The surface this nanobody covers on its target, a SnoaL-like domain-containing protein from Actinomycetes, is largely hydrophobic and built mostly from helices and loops.

Target sequence: MTAQTRETVQAYHRARFDGDVTAAAAELAGTFTFRSPLIESADTRGHLDGLAAFVGIVTGVDLISELYGETEATLVYDVHTATPVGTQHTAEHFRLRDGKIEAITLIFDATRWHPLMAAVQR

Starting nanobody: QLQLVESGGGLVQAGGSLRLSCTASGSGIGMGWFRQGPGKEREFVASIYWIDGSTYYADSVKGRFTISRDNAKNTLYLQMNSLKSEDTAVYYCAALFFDPGGQLNDHWGKGTRVTVSS

This is the structural model for those sequences.
Amino acid sequence: MTAQTRETVQAYHRARFDGDVTAAAAELAGTFTFRSPLIESADTRGHLDGLAAFVGIVTGVDLISELYGETEATLVYDVHTATPVGTQHTAEHFRLRDGKIEAITLIFDATRWHPLMAAVQR
Amino acid sequence: QLQLVESGGGLVQAGGSLRLSCTASGSGIGMGWFRQGPGKEREFVASIYWIDGSTYYADSVKGRFTISRDNAKNTLYLQMNSLKSEDTAVYYCAALFFDPGGQLNDHWGKGTRVTVSS
């Protein structure tokens, strides 16, 4: 159980930051949901498509901590970005069902993201 | 729908210069250039953000490439100087519409090919 959880979450984390959206998607359940300080989504495809765009401006990831339970996990890491935000200190909680990730809660300080998002030109 | 069209690619000698252009119908929080070399993954090259005009560069191009925008023409540029064979790639521009949790991702152009001969 814990070994399966570790394998699934590690594969997702590695694939996502490698830009391998197909491999990342393979670790998600059909009921997948996502939440962050900026967004809540039940749309797996939209989430992965947006994630690919974000990962494109990531210049490095430093993993700080990994904690695995039988059906949940928490990763703590720093994401270095080519943006005015710079480094994002991130905690990410995973809930699993039947060996797949069914929910992600992303936790970070959104203060520096809000001005950037308000400046969007469409 | 956002439209992005890159141009300015071509064959150039090592040590030479080339200027890429991208026209866009929108821009998000900023814009960026990415590239994909033969047998490699797409990698970040440069970005520029509207809130403060700040620019960011991959270490491999810092000091040689300059990203800029002509607001009057809604055109993004990448000035590439001191070109090296490792700069050979298809170059893509992108509008940076994103949230770290990910939404809106059809912001890539079709790309323009740059080949640097030694």

Residues are numbered sequentially along each chain, not by an antibody scheme. At the start, binder I29, I51 and F97 rest against target L116, P84 and V120, respectively. Binder F98, D99, P100 and Q103 together cover target L38, I39, F54, I57, Q88, F108 and W113. Every structure here, and every gain, loss or lack of change in binding, is computed rather than measured.

## Mutant 1: Q103R/N105L

Binder Q103 lies against target I39, while N105 has no steady partner. The pair of mutations is predicted to improve binding and is carried forward. R103 keeps the I39 contact, L105 still has no steady partner, and binder Y56 gains a hydrogen bond to the target T83 backbone. Neither mutation can be credited alone.

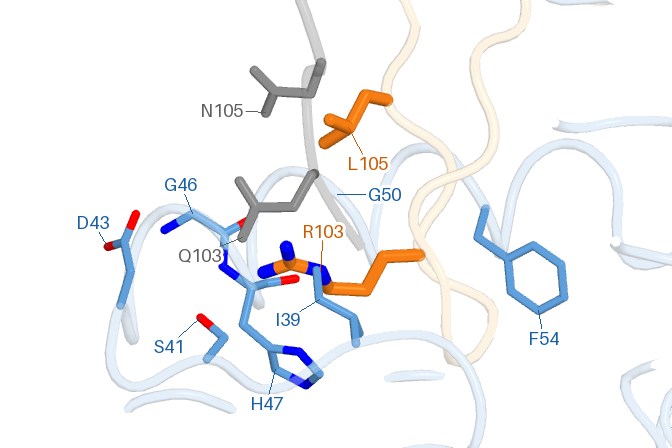
Q103R/N105L, with the old binder laid onto the new pose, old side chains in gray, new ones in orange, and target residues including I39, G46 and F54 in blue. Only one of the repeated predictions is pictured each time, with dashes for its possible hydrogen bonds; a bond that most other predictions lack is treated as absent in the text.

## Mutant 2: D106A

Binder D106 only grazes target A53. With alanine here, computed binding goes up sharply, making this the best design so far. A106 is just as peripheral, while binder F44 gains target T59 and binder I29 loses target V120. Removing a charge beside a nonpolar surface may help, though the contacts do not explain so large a gain.

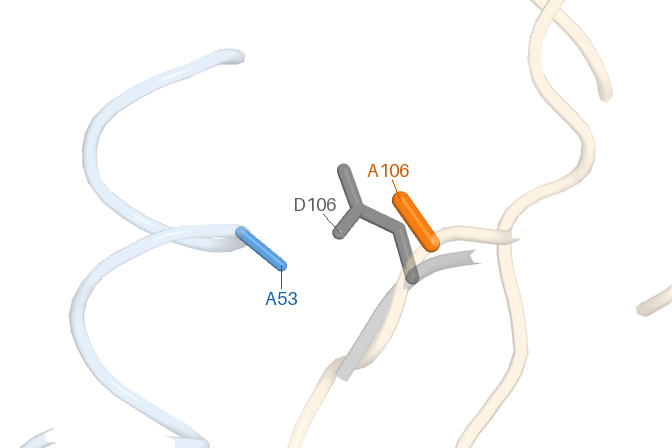
D106A beside target A53.

## Mutant 3: S54I/G101Y

Binder S54 brushes target P84, and G101 brushes target L38 and I39. The combination is predicted to be severely damaging. No reliable bound structure emerges. Perhaps the loop needs glycine's flexibility or has no room for tyrosine, but S54I could also be responsible.

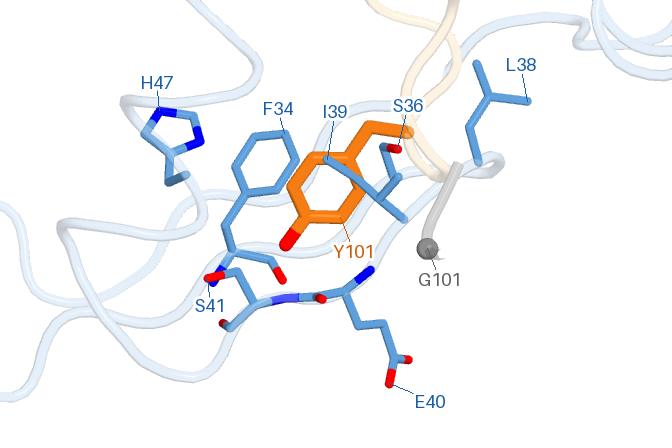
G101Y laid onto the earlier pose, near target L38, I39 and E40.

## Mutant 4: R103L/L104I

Binder R103 touches target I39 and G46 and hydrogen-bonds to the G46 backbone, while L104 sits against target A53, F54 and I57. Computed binding goes down steeply, and the binder's placement becomes uncertain. A leucine side chain cannot donate hydrogen bonds as arginine does, and isoleucine branches closer to the backbone than leucine, so either change could spoil the fit.

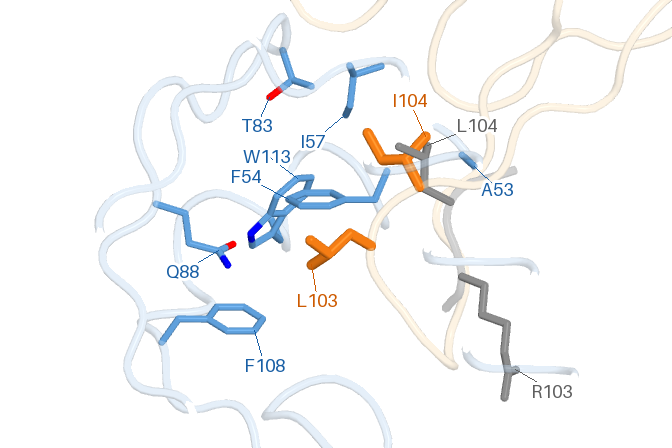
R103L/L104I, with target residues including A53, F54 and I57.

## Mutant 5: S47V/D52W

Binder S47 hydrogen-bonds to the backbone of target A82, and D52 lies at the edge of target P84. These mutations are predicted to impair binding greatly, leaving no dependable pose. Loss of the serine hydroxyl and the bulk of tryptophan are both plausible causes.

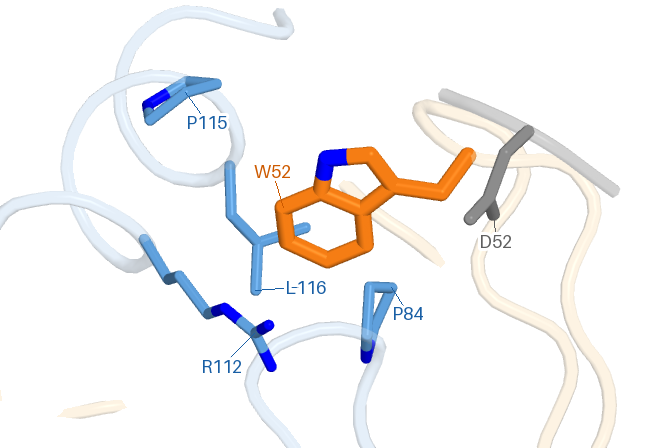
D52W laid onto the earlier pose, near target P84, P115 and L116.

## Mutant 6: F98L/L104M

In the best design so far, binder F98 contacts target W113, L116 and M117, and L104 contacts target A53, F54 and I57. The predicted damage is large. L98 no longer reaches W113, and M104 retains only A53. Both replacements are hydrophobic, which suggests that shape also matters at one or both positions.

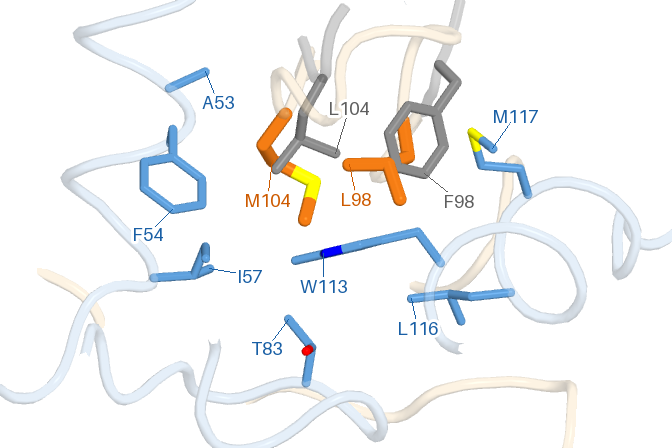
F98L/L104M among target A53, F54, I57, W113, L116 and M117.

## Mutant 7: D52W/R103W

Binder D52 scarcely meets target P84, whereas R103 engages target I39 and G46. With two tryptophans, computed binding falls a long way. The binder adopts a different pose, with W52 on target T83 and P84 and W103 on target F34 and H47. These new contacts apparently cannot make up for the arrangement they replace.

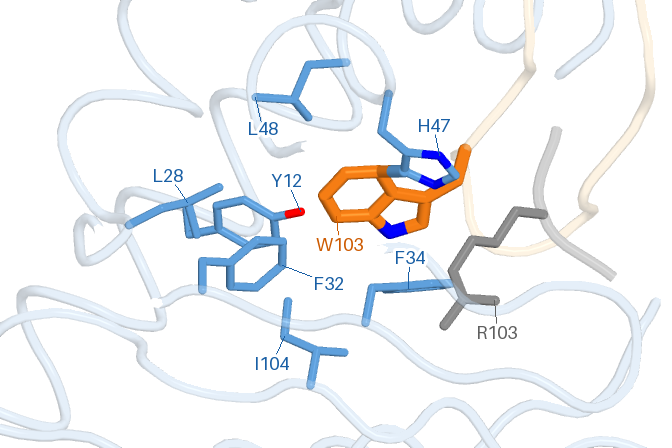
R103W near target F34 and H47, with the old binder laid onto the new pose.

## Mutant 8: F98M/A106P

Binder F98 leans on target W113, L116 and M117, and A106 skims target A53. This mutant is predicted to impair binding severely. It cannot be placed with confidence. Methionine gives up the aromatic ring and proline restricts the backbone, and either might unsettle the loop.

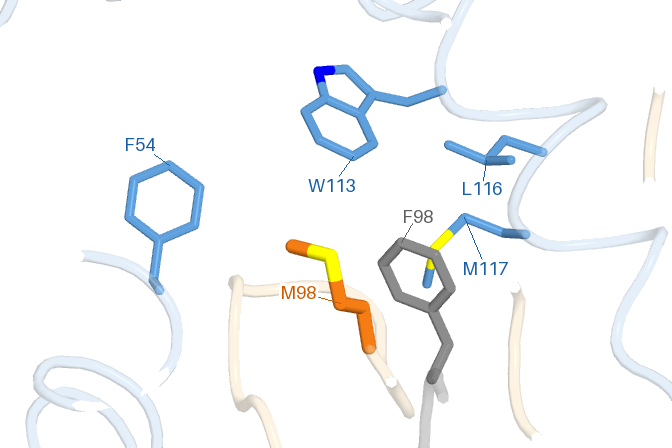
F98M with target F54, W113, L116 and M117.

## Mutant 9: G28S/Y49W

Binder G28 lightly touches target V120 and Q121. Binder Y49 covers target A82, T83 and P84 and hydrogen-bonds to the A82 backbone. The pair is predicted to be advantageous and joins the best design so far.

S28 forms a backbone-to-backbone hydrogen bond with Q121, and W49 keeps tyrosine's contacts while adding target L116. Binder I29 and I51 gain target V120 and P84, respectively, and binder R103 forms a salt bridge with target D49. Serine may steady the backbone and the larger ring may bridge two patches, but their contributions cannot be separated.

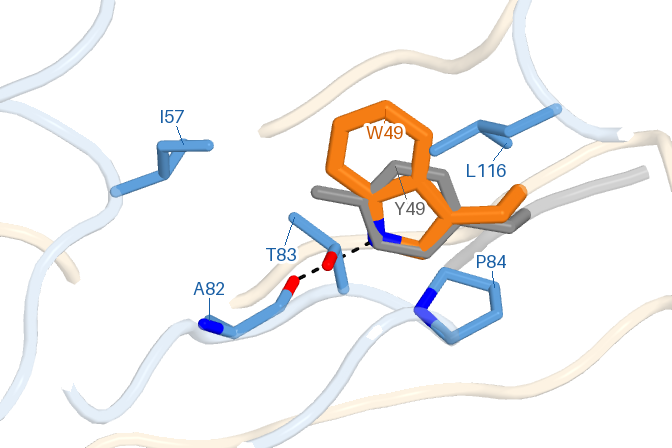
Y49W with target I57, A82, T83, P84 and L116.

## Mutant 10: S27A/G102R

Binder S27 has only glancing contact with target V120, Q121 and R122, as does G102 with target L38, I39 and M117. The mutations are predicted to be tolerated, with little change, and are not kept. A27 stays peripheral, while R102 lies against L38 and M117 and hydrogen-bonds to the L38 backbone. The cost of ordering a long side chain may offset those contacts.

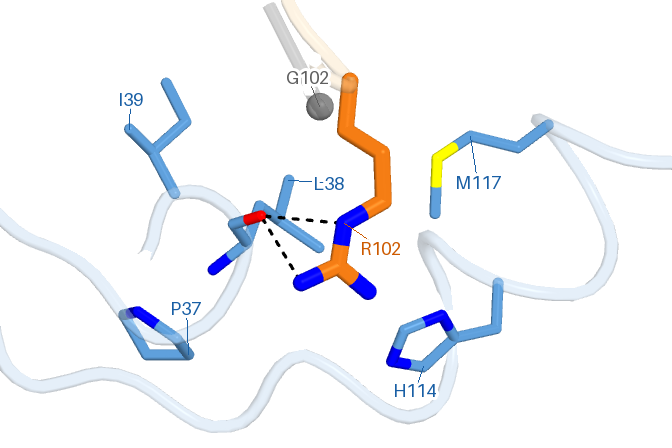
G102R near target L38, I39 and M117.

## Mutant 11: G26P

Binder G26 sits at the fringe of target Q121 and R122. Computed binding is essentially unchanged, and glycine stays. P26 just brushes Q121, so this edge position seems to accept a rigid residue without profiting from it.

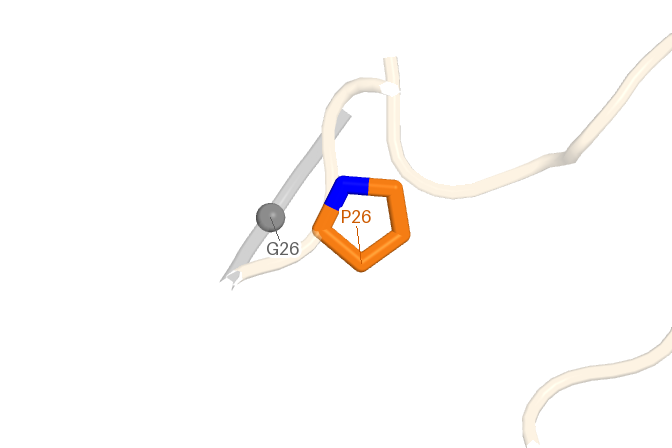
G26P, with no target residue close enough to draw.

## Mutant 12: S28I/S47L

Binder S28 and S47 hydrogen-bond to the backbones of target Q121 and A82, respectively. Replacing both is predicted to impair binding. I28 keeps its backbone bond and adds packing against Q121, which also gains hydrogen bonds from binder W50 and N74. L47 touches target I57 but loses the A82 bond, a plausible though unisolated cause of the decline.

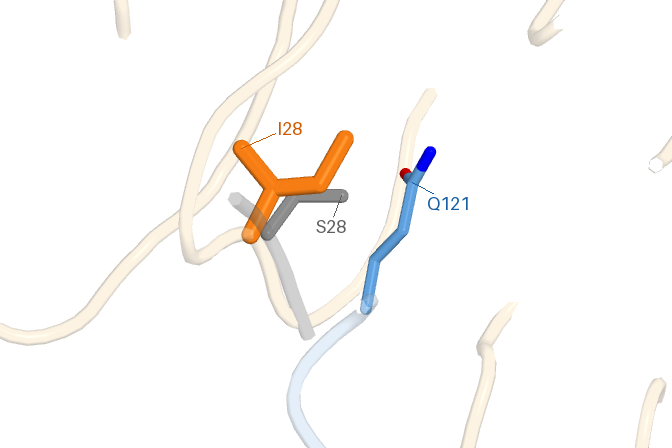
S28I beside target Q121.

## Mutant 13: D52T/Y56A

Binder D52 hardly reaches target P84, while Y56 spreads over target A82, T83 and P84 and hydrogen-bonds to the T83 backbone. Computed binding drops sharply, with no trustworthy pose. Alanine has neither tyrosine's ring nor its hydroxyl, which could explain the loss, although D52T may contribute.

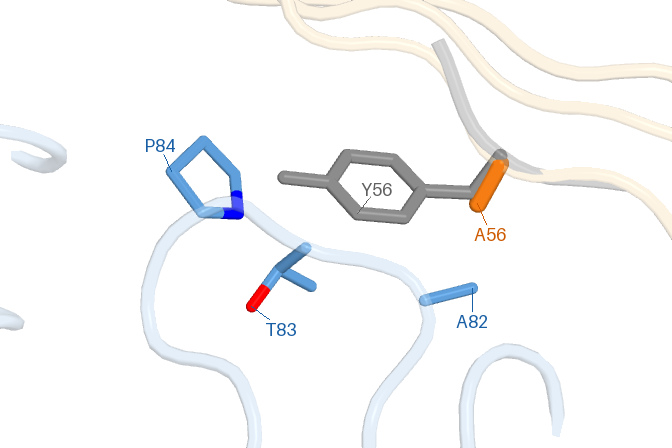
Y56A laid onto the earlier pose, beside target A82, T83 and P84.

## Mutant 14: D52W/R103Y

Binder D52 grazes target P84, and R103 contacts target I39, G46 and D49. The change is predicted to be very damaging, and no bound arrangement is reliable. Tyrosine cannot reproduce the salt bridge to D49, but every mutant containing D52W so far also fares badly, so the cause is ambiguous.

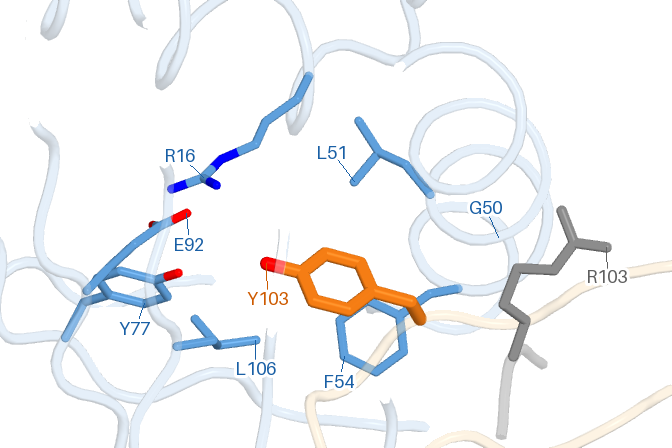
R103Y laid onto the earlier pose, near target G50, L51 and F54.

## Mutant 15: W50V

Binder W50 rests against target Q121. This single mutation is predicted to be damaging. V50 still touches Q121, so the list of partners does not explain the result. The broad indole ring probably buries more surface than valine can.

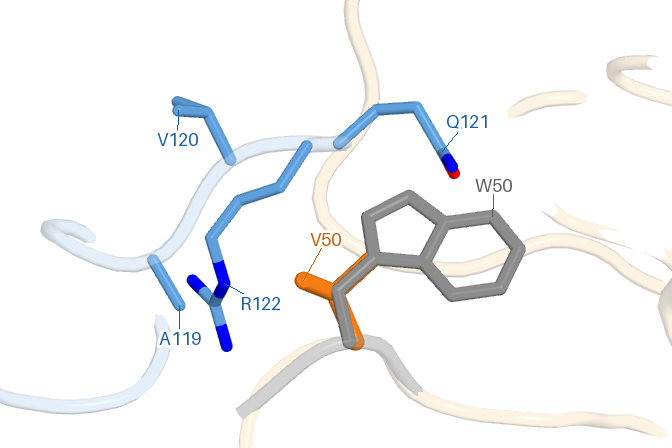
W50V with target A119, V120, Q121 and R122.

## Mutant 16: G26D/I29Y

Binder G26 skims target Q121 and R122, and I29 nestles among target L116, M117 and V120. Computed binding goes down by a wide margin. D26 gains a salt bridge with R122, but Y29 keeps only V120. Binder S28 loses its bond to Q121, W50 its packing there, and W49 its packing on target A82. Tyrosine may fit poorly and displace its neighbors.

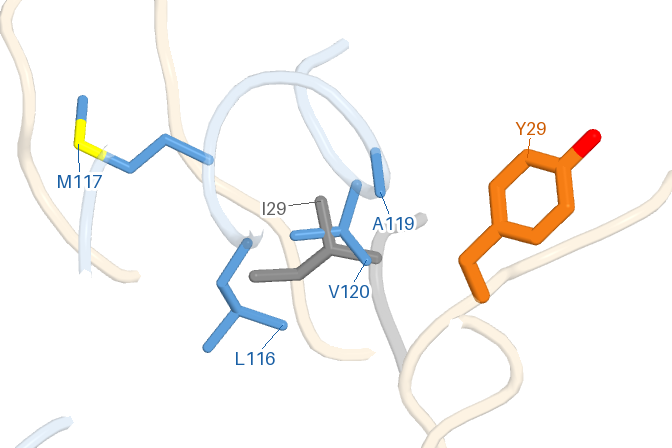
I29Y with target L116, M117, A119 and V120.

## Mutant 17: S28G/L105N

Both mutations restore starting residues. Binder S28 bonds to the target Q121 backbone, and L105 now lies against target D49. The reversal is predicted to impair binding. G28 and N105 make only faint contacts, and binder R103 loses its salt bridge while R69 loses a hydrogen bond to Q121. At least one of S28 and L105 therefore seems to support the surrounding interface.

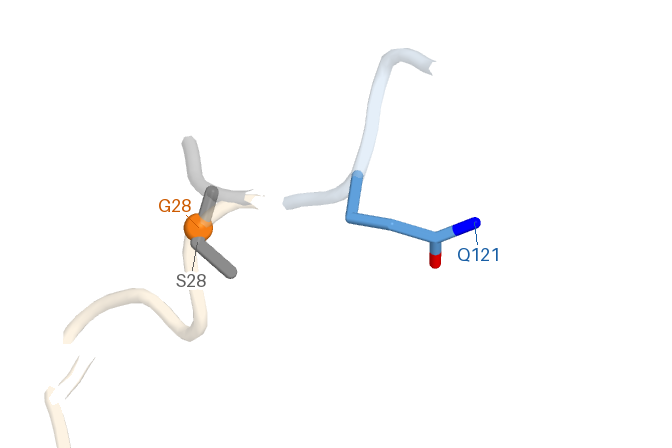
S28G beside target Q121.

## Mutant 18: I29E

Binder I29 contacts the nonpolar side chains of target L116, M117 and V120. With glutamate, computed binding goes down. E29 retains only V120, and binder R103 loses its salt bridge. A carboxylate is costly to bury, and since tyrosine loses the same two partners, this site probably prefers a compact hydrophobic residue.

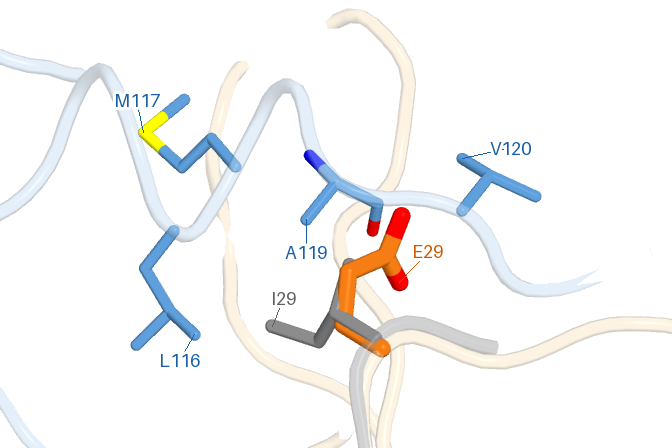
I29E with target L116, M117, A119 and V120.

## Mutant 19: W49S/R103G

Binder W49 spans target A82, T83, P84 and L116, while R103 engages target I39, G46 and D49. Shortening both is predicted to be highly damaging. No convincing pose remains, probably because a broad ring and a charged contact disappear together.

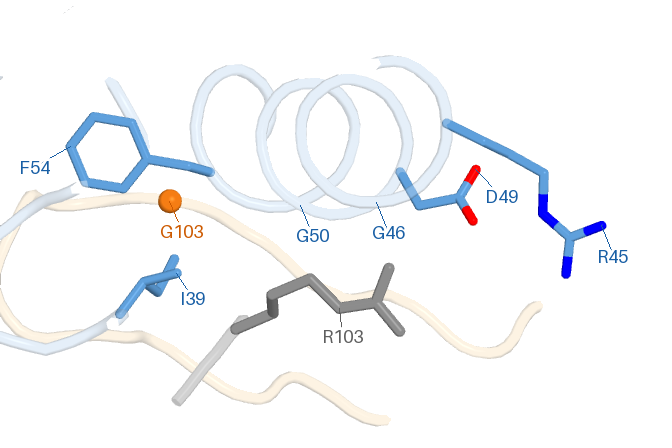
R103G laid onto the earlier pose, near target I39, G46 and D49.

## What the predictions favor

The best design overall is mutant 9, which carries G28S/Y49W/Q103R/N105L/D106A. It is predicted to bind far better than the starting nanobody, with a confidently modelled interface.

Final sequence: QLQLVESGGGLVQAGGSLRLSCTASGSSIGMGWFRQGPGKEREFVASIWWIDGSTYYADSVKGRFTISRDNAKNTLYLQMNSLKSEDTAVYYCAALFFDPGGRLLAHWGKGTRVTVSS

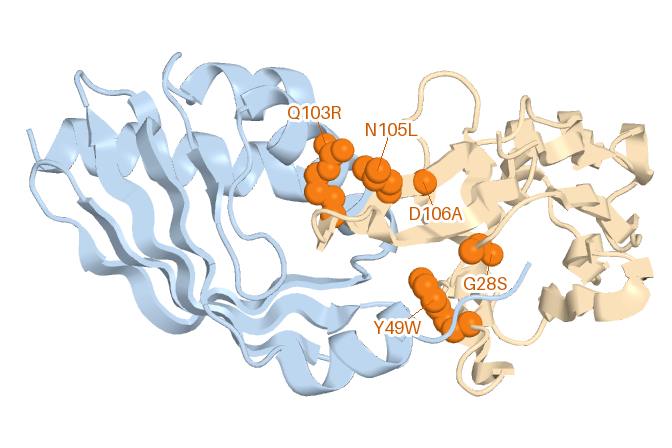
The final complex, with the target in pale blue, the binder in pale orange, and side chains that differ from the start as orange spheres.

Against the target loop from A82 to P84, the predictions favor aromatic packing combined with hydrogen bonds to the backbone, supplied by binder W49 and Y56 with help from S47. The target's hydrophobic patches call for matching shapes: binder L104 against A53, F54 and I57, binder F98 against W113 and M117, and binder I29 against L116, M117 and V120. Target Q121 is best served by a large ring at binder position 50 and a backbone hydrogen bond from position 28. Arginine at binder 103 suits target G46 and D49, with L105 alongside, and alanine is strongly favored over aspartate at 106.

The predictions argue against a negative charge at binder 29 and against shrinking W50. They also discourage tyrosine at 29 and replacing binder S47, D52, Y56, F98, R103 or L104, although that evidence comes from paired mutations. Extra contacts at the rim, such as those from binder position 102, bring no predicted gain here.